# Exploring a minibinder's interface with a YmaF family protein

The target was a YmaF family protein from Bacillaceae.

Target sequence: MGFIIGAVKPHHAHLIVAKTSVSHNHFHIINSFTRSVNGNSFDRHFHLFRGVTSYDNKHFHRFYGKTGPAIPLPDGSHYHVFEGETYVNLDEPLKITLGEQEEMDALYPKHNHRFSGKTSDIVGEDPFVNGKSTMNKSSGFK

Starting minibinder: QSILDKVIDRFQDLLTEKAISGEFDEEEIRKELLEIIKSFGVPEDQQEFLADLLMKAQEPLFRSVRNQ

Co-folded model of the target and the binder:
């Protein structure tokens, strides 16, 4: 019963999307899936999240954080508020350019960016089941 | 901790490692993600679907790298 139909109890996650503050004349996109939690709209749970920003201005930033507590919506779902700062920019040059010699760029000053936003409401059930649920809401195990 | 949560954790570690190293190859990352998914015992008939879902959730990141 467990693995094929997902977790024993309902788990959910949220999508985090934000545009960071402008720093050093650019910004990045935060886009991450939170860790899943077995919680509801009224228990004040939070989600941890982490990831890397979009590659802009020839670098990434790492980020980690946790959301604030669940904030109920009228339809029975919920969302969270989040805020944070990225870590400083990563030092290593990107090595994806096939056949091209890496160009020595101007030195990037160390910096970071602030970000904040609201999560999506609940992204379905366990993604094993919910990935199919968002395309086809057929199973119903919650 | 759910199996999905374990996969997401390891995937985020993988993305971070690649970003730190600068060796950010989308095709290689997908292959490594599939190995992670397999290692946690995800049923075979769900492995590709889960990999595609997680890769798609990171599309802005991958697109930003491709656009270099």
């Amino acid at each position: 019963m467990g693995f094929i139909i997902g977790a024993v109890k309902p788990h959910h996650a949220h999508l985090i999307v934000a545009k960071t503050s402008v720093s050093h004349n650019h910004f990045h996109i935060i886009n991450s899936f939170t860790r899943s939690v077995n919680g509801n709209s009224f228990d004040r749970h939070f989600h941890l999240f982490r990831g890397v920003t979009s590659y802009d201005n020839k670098h990434f930033h790492r980020f980690y954080g946790k959301t604030g507590p669940a904030i109920p919506l009228p339809d029975g779902s919920h969302y969270h508020v989040f805020e944070g700062e990225t870590y400083v920019n990563l030092d290593e040059p990107l090595k994806i350019t096939l056949g091209e010699q890496e160009e020595m760029d101007a030195l990037y000053p160390k910096h970071n960016h602030r970000f904040s936003g609201k999560t999506s409401d609940i992204v379905g059930e366990d993604p094993f089941v919910n990935g199919k649920s968002t395309m086809n809401k057929s199973s119903g195990f919650k | 901790q759910s199996i999905l949560d374990k996969v997401i954790d390891r995937f985020q570690d993988l993305l971070t490692e690649k970003a730190i190293s600068g060796e950010f190859d989308e095709e290689e990352i997908r292959k490594e993600l599939l190995e992670i998914i397999k290692s946690f015992g995800v049923p075979e008939d769900q492995q590709e679907f889960l990999a595609d879902l997680l890769m798609k959730a990171q599309e802005p990141l991958f697109r930003s790298v491709r656009n270099q």

All structures and binding outcomes here were predicted by computer, and none was measured.

## The binder around target F60

The first mutant changed A to V at position 19, in binder helix 1, where alanine rested against target V52 and F60. The substitution was predicted to leave the binder holding less tightly. Valine kept only F60, the pose shifted, and binder F24 and L61 lost that ring. A branch so close to the backbone may have fitted poorly.

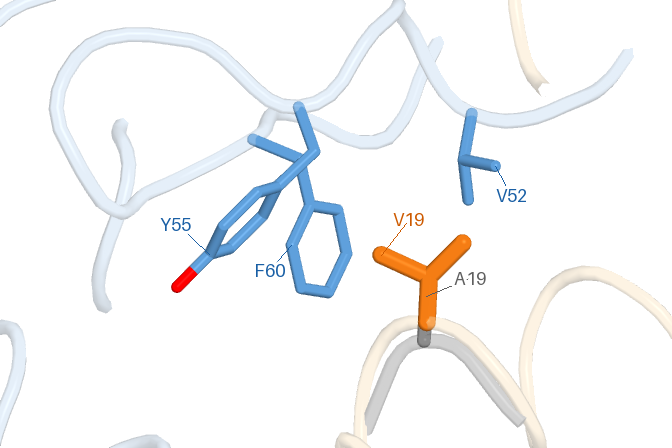
A to V at position 19, with the old side chain in gray overlaid on the new pose, the new one in orange, and target V52, Y55 and F60 in blue. Throughout, dashed lines are the polar contacts of just the one model drawn; some don't hold up in repeat predictions, and the text doesn't count them.

Next came A to L at position 19, replacing the same alanine. Predicted affinity was about unchanged, and the starting design remained the current lead. Leucine reached target Y55 and F60 in a shifted pose, perhaps offsetting the F60 contacts lost by binder F24, L61 and V65.

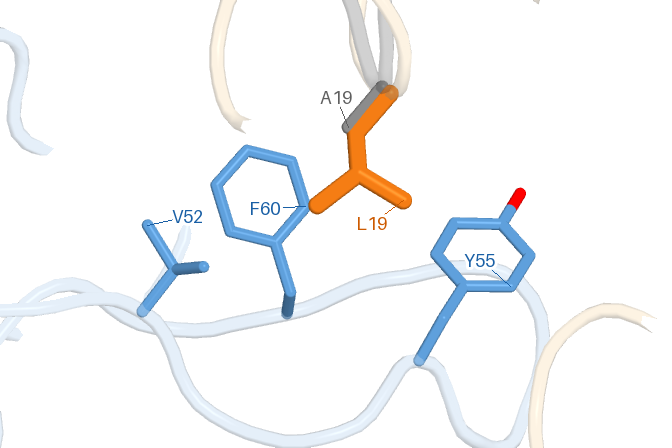
A to L at position 19, overlaid in the new pose, with target V52, Y55 and F60.

Another mutant paired I to M at position 3 with L to E at position 15, both in helix 1. The isoleucine lay against target F128, while the leucine only grazed target V52. With both substitutions, binding was expected to be severely compromised. No reliable pose emerged. A charge at position 15 may have disturbed the binder's own packing, but neither change was tested alone.

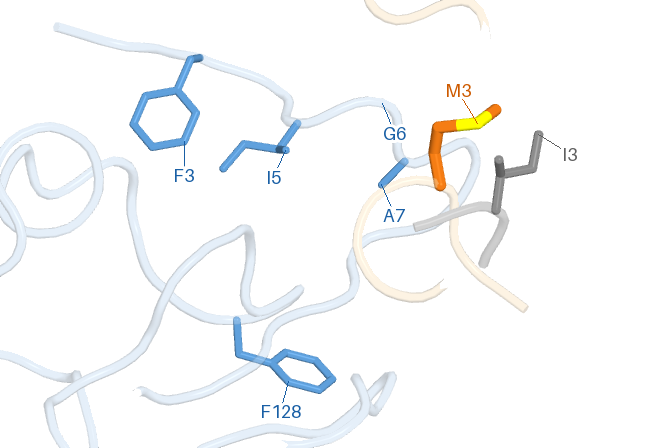
I to M at position 3, with target F3, I5 and F128.

E to T at position 23 altered a loop residue that just brushed target K95. Against the current lead, its predicted binding was judged equivalent, and it was not kept. Threonine made the same glancing contact, suggesting that the negative charge had contributed little.

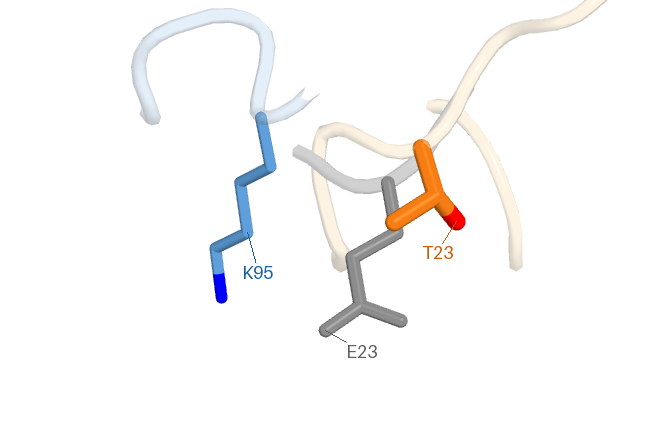
E to T at position 23, with target K95.

In helix 3, L to Y at position 61 replaced a leucine nestled among target V52, S54 and F60. The computed effect on binding was strongly negative. The mutant could not be placed with confidence, possibly because the site had no room for a long, rigid ring.

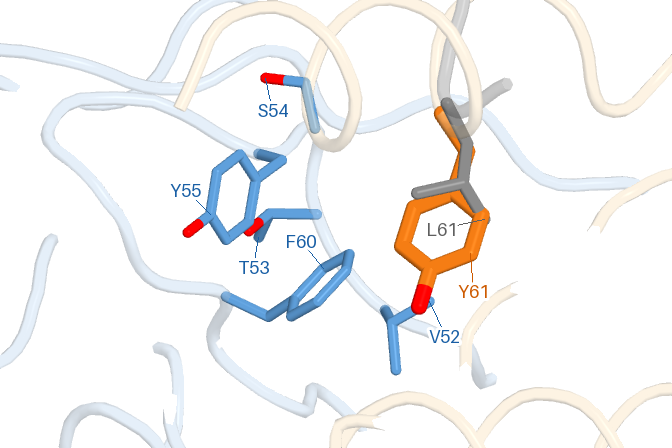
L to Y at position 61, overlaid on the earlier pose, with target V52, S54 and F60.

F to Y at position 24 added a hydroxyl to a loop residue that leaned on target F60. The current lead was predicted to remain by far the better binder. The mutant had no dependable pose. Burying the hydroxyl without a hydrogen-bond partner could account for so large a penalty.

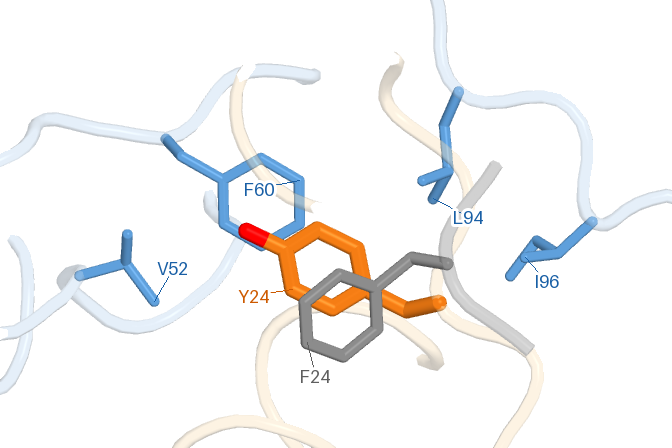
F to Y at position 24, overlaid on the earlier pose, with target V52, F60, L94 and I96.

## The helix ends and the loop at position 42

D to W at position 5 came with Q to F at position 68. The aspartate, early in helix 1, touched target R35 and hydrogen-bonded to the backbone of target S36, while the terminal glutamine lay on target Y55. The pair was predicted to loosen binding greatly. No convincing pose formed. Tryptophan cannot accept a hydrogen bond as aspartate does, though either new ring could have been responsible.

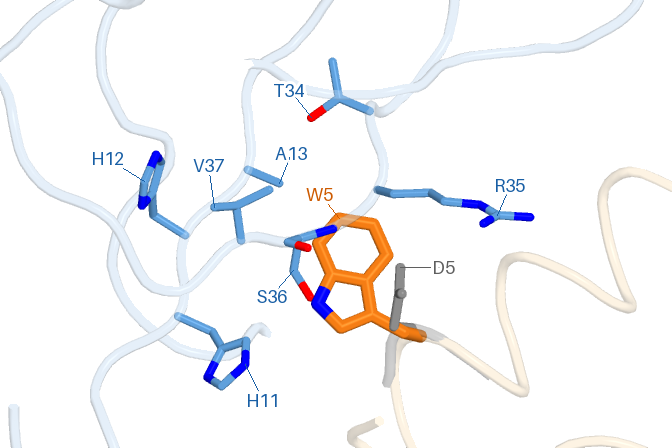
D to W at position 5, overlaid on the earlier pose, with target H11, R35 and S36.

The next mutant combined A to I at position 19, beside target V52 and F60, with L to V at position 53, a helix 3 site without steady target contact. Predicted affinity fell sharply. The pose was uncertain. Both new residues branch at the beta carbon, which helices tend to disfavor, so either might have contributed.

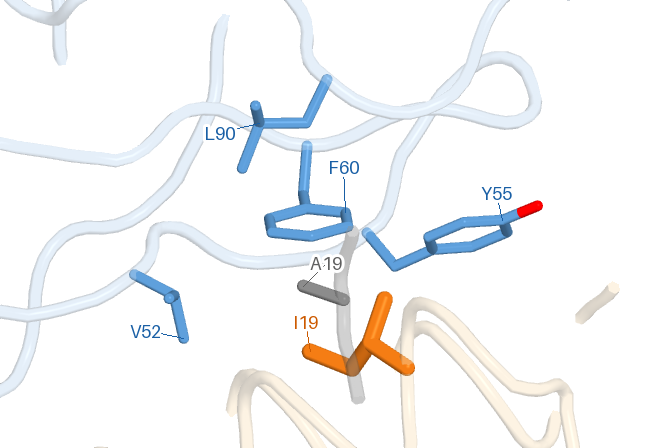
A to I at position 19, with target V52, Y55, F60 and L90.

L to F at position 4 and A to H at position 19 changed opposite ends of helix 1, where leucine met target P127 and alanine met target V52 and F60. Binding was expected to suffer. Phenylalanine found target I5, A13 and F33, and histidine added target S54 and Y55. However, the pose shifted, taking binder Q12 off target R50 and binder F24 and L61 off target F60. Those losses may have outweighed the gains.

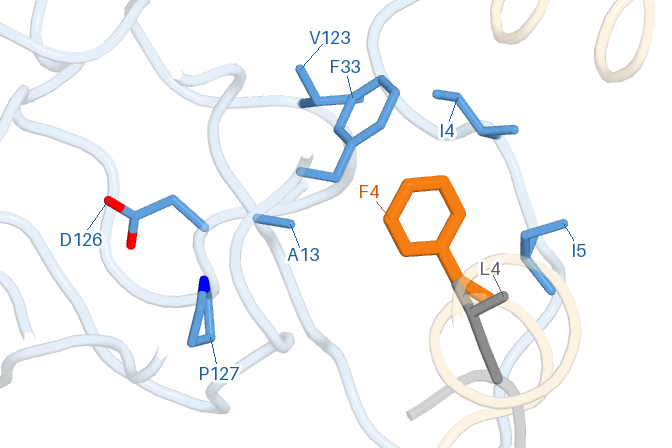
L to F at position 4, with target I5, A13, F33 and P127.

V to L at position 42 lengthened a loop residue that touched target F128. Its predicted binding was judged better, and it became the current lead. The contacts did not readily explain why: leucine had no steady target partner, although distant binder Q68 gained target L94.

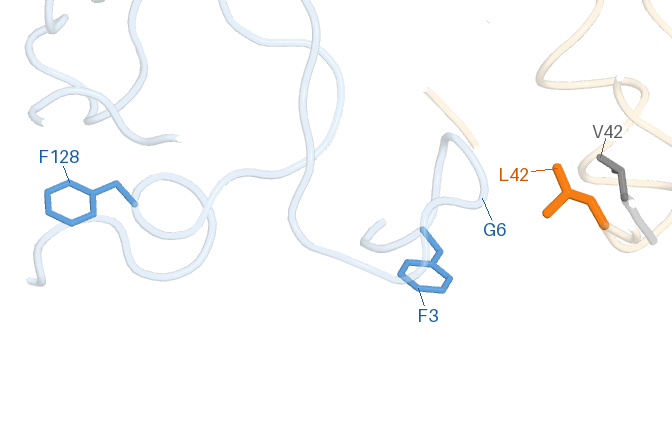
V to L at position 42, with target F3, G6 and F128.

On that background, A to R at position 19 was paired with L to E at position 54. The alanine faced target V52 and F60, and the helix 3 leucine sat against target F33. The modelled effect on binding was strongly negative. No trustworthy pose was found, plausibly because charges are costly to bury against nonpolar surfaces.

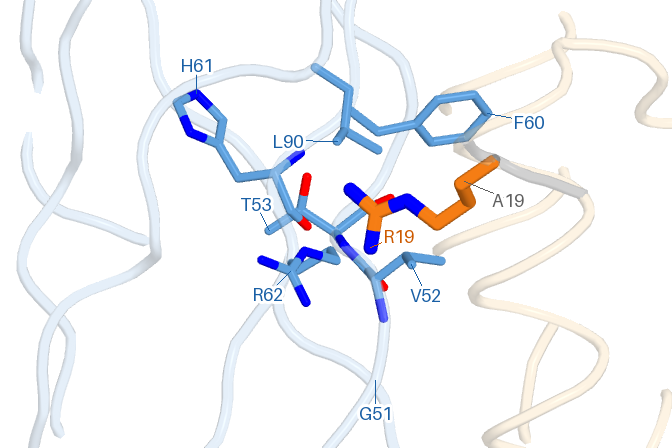
A to R at position 19, overlaid on the earlier pose, with target V52, F60 and R62.

## Helix 1 along the target's strands

I to L at position 8 came with G to N at position 22. The isoleucine touched target F33, and the loop glycine shared a backbone-to-backbone hydrogen bond with target K95. The current lead was predicted to bind far better than this mutant. Leucine kept F33, but asparagine had no lasting contact. In the shifted pose, helix 1 lost packing against target R35 and R62 and a hydrogen bond to the backbone of target R50. A reshaped loop may have displaced the helix, though the substitutions were not separated.

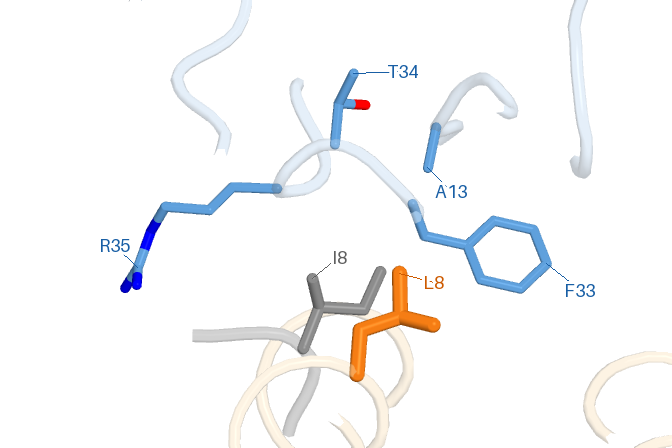
I to L at position 8, with target A13, F33, T34 and R35.

Q to L at position 12 and T to I at position 16 made the helix face more hydrophobic. Glutamine had lain on target R50 and hydrogen-bonded to target S32 and the backbones of F33 and R50, while threonine touched target R62. The pair was predicted to tighten binding and was carried forward. Leucine stayed on R50, and isoleucine spread across target R50, G51, V52, R62 and Y64. That broader packing probably outweighed the lost hydrogen bonds, since even arginine offers a nonpolar stem to lean on.

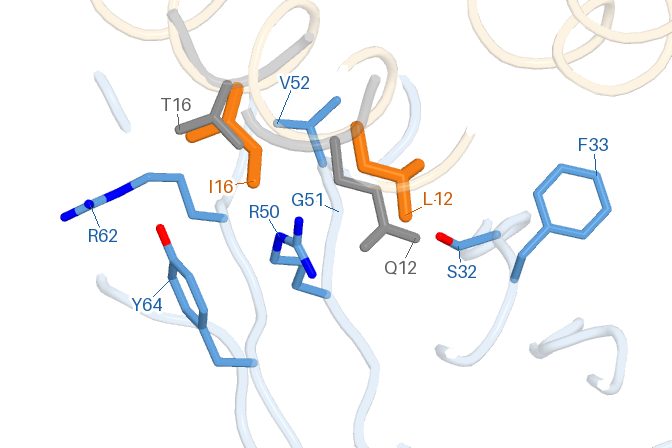
T to I at position 16 and Q to L at position 12, with target F33, R50, V52, R62 and Y64.

## Helix 3 and the loop after helix 1

One mutant combined D to E at position 5, I to V at position 20, G to F at position 22 and V to Y at position 65. On the target, the aspartate had hydrogen-bonded to S36, the isoleucine touched R62 and L90, the glycine bonded to the K95 backbone, and the valine met Y55 and F60. Predicted affinity improved, making this the current lead.

In a shifted pose, glutamate lay against target H11 and S36, and the new valine against target F60 and R62. Phenylalanine gave up the K95 bond but covered target Y55, F60 and D91 through P93. Tyrosine packed against target S54, Y55 and F60 and hydrogen-bonded to the backbone of target T53. The new rings plausibly more than made up for binder F24 leaving F60, although no single substitution could be credited.

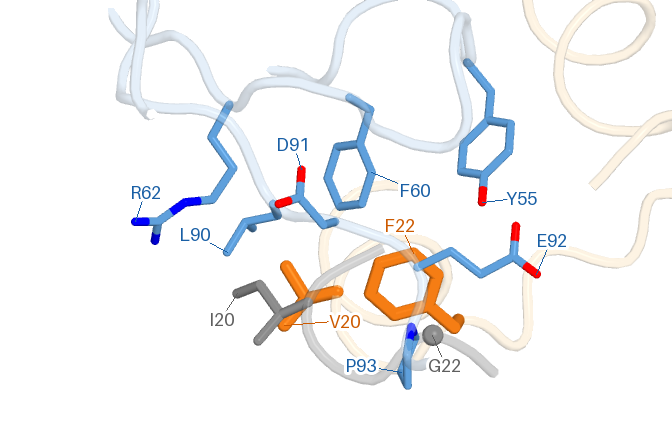
G to F at position 22 and I to V at position 20, with target Y55, F60, R62 and L90 through P93.

L to Y at position 53 replaced the helix 3 leucine that lacked a steady target partner. Binding was expected to be essentially untouched, and leucine was retained. Tyrosine reached target F33 and V123, and binder F49 gained target F141, but binder F11 lost target F33, perhaps making an even trade.

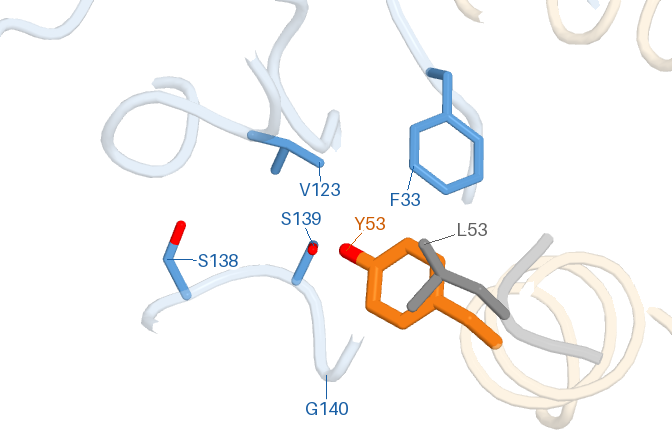
L to Y at position 53, with target F33 and V123.

Next came I to T at position 16, Q to K at position 46, S to I at position 64 and Y to V at position 65. Isoleucine had covered target R50 through V52, and glutamine skimmed target I5. Serine and tyrosine both lay on target S54 and Y55, hydrogen-bonding to the target backbone at Y55 and T53 respectively. Predicted binding was judged far worse than the current lead's. With no reliable pose, lost packing and lost side-chain hydrogen bonds were only plausible causes.

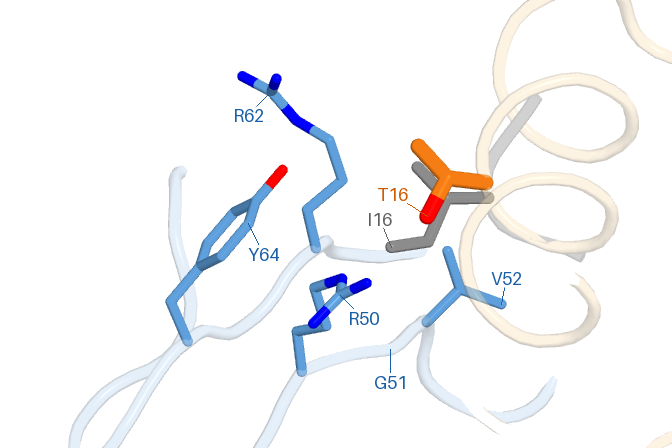
I to T at position 16, overlaid on the earlier pose, with target R50, G51 and V52.

Another mutant carried L to V at position 12, F to K at position 22, L to W at position 42 and Y to W at position 65. Binder L12 had touched target F33 and R50, and binder L42 by now met target I5, while both aromatic rings lay against target Y55 and F60. The computed effect on binding was negative.

Binder V12 kept its partners and W65 kept the bond to target T53, but binder K22 only grazed target E92 and W42 had no steady contact. The pose shifted, and binder D9 lost its salt bridges to target R35 and R50. Losing these and the ring at position 22 may explain the decline.

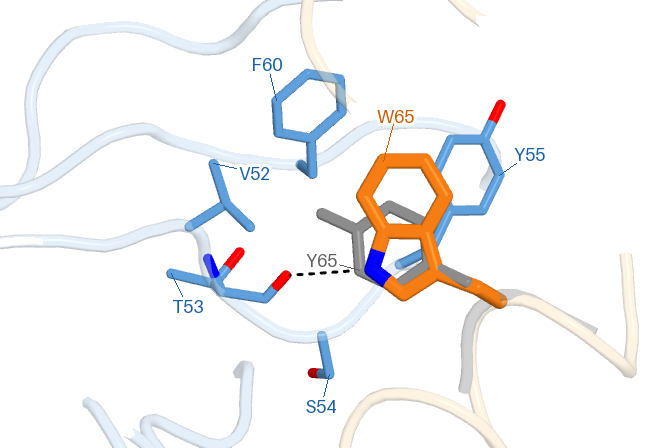
Y to W at position 65, with target T53, S54, Y55 and F60.

## What this target wants from a binder

The best design carried E5, L12, I16, V20, F22, L42 and Y65, and was predicted to bind far better than the start, with a confidently modelled interface.

Final minibinder: QSILEKVIDRFLDLLIEKAVSFEFDEEEIRKELLEIIKSFGLPEDQQEFLADLLMKAQEPLFRSYRNQ

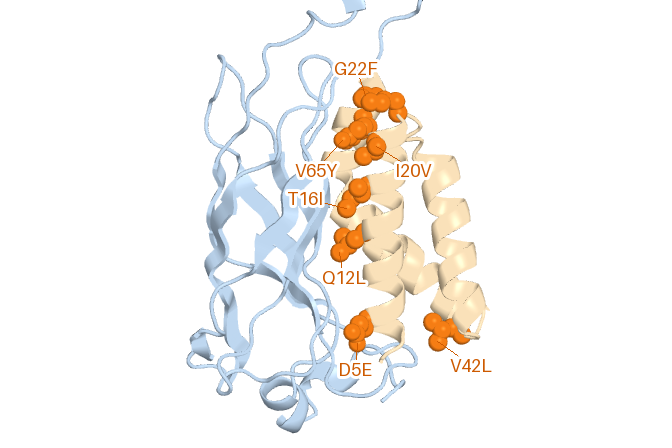
The final complex, with the target in pale blue, the binder in pale orange and side chains that differ from the start as orange spheres.

The predictions favored nonpolar side chains at binder positions 12 and 16, over target F33 and R50 through V52. Beside them, binder D9 and D13 supplied salt bridges to the target's arginines, though neither was ever substituted. Around target Y55 and F60, the favored arrangement had aromatic rings at binder positions 22 and 65, with binder S64 and Y65 hydrogen-bonding to the target backbone. These gains came in combinations, and only leucine at position 42 helped on its own.

The predictions also favored keeping binder F24 and L61, where tyrosine was very costly, and alanine at position 19, where leucine was tolerated but valine was not. With less certainty, because the substitutions came in pairs, they argued against charges at binder positions 15, 19 and 54. Extra contacts alone were no guarantee of stronger predicted binding, especially when they displaced existing ones.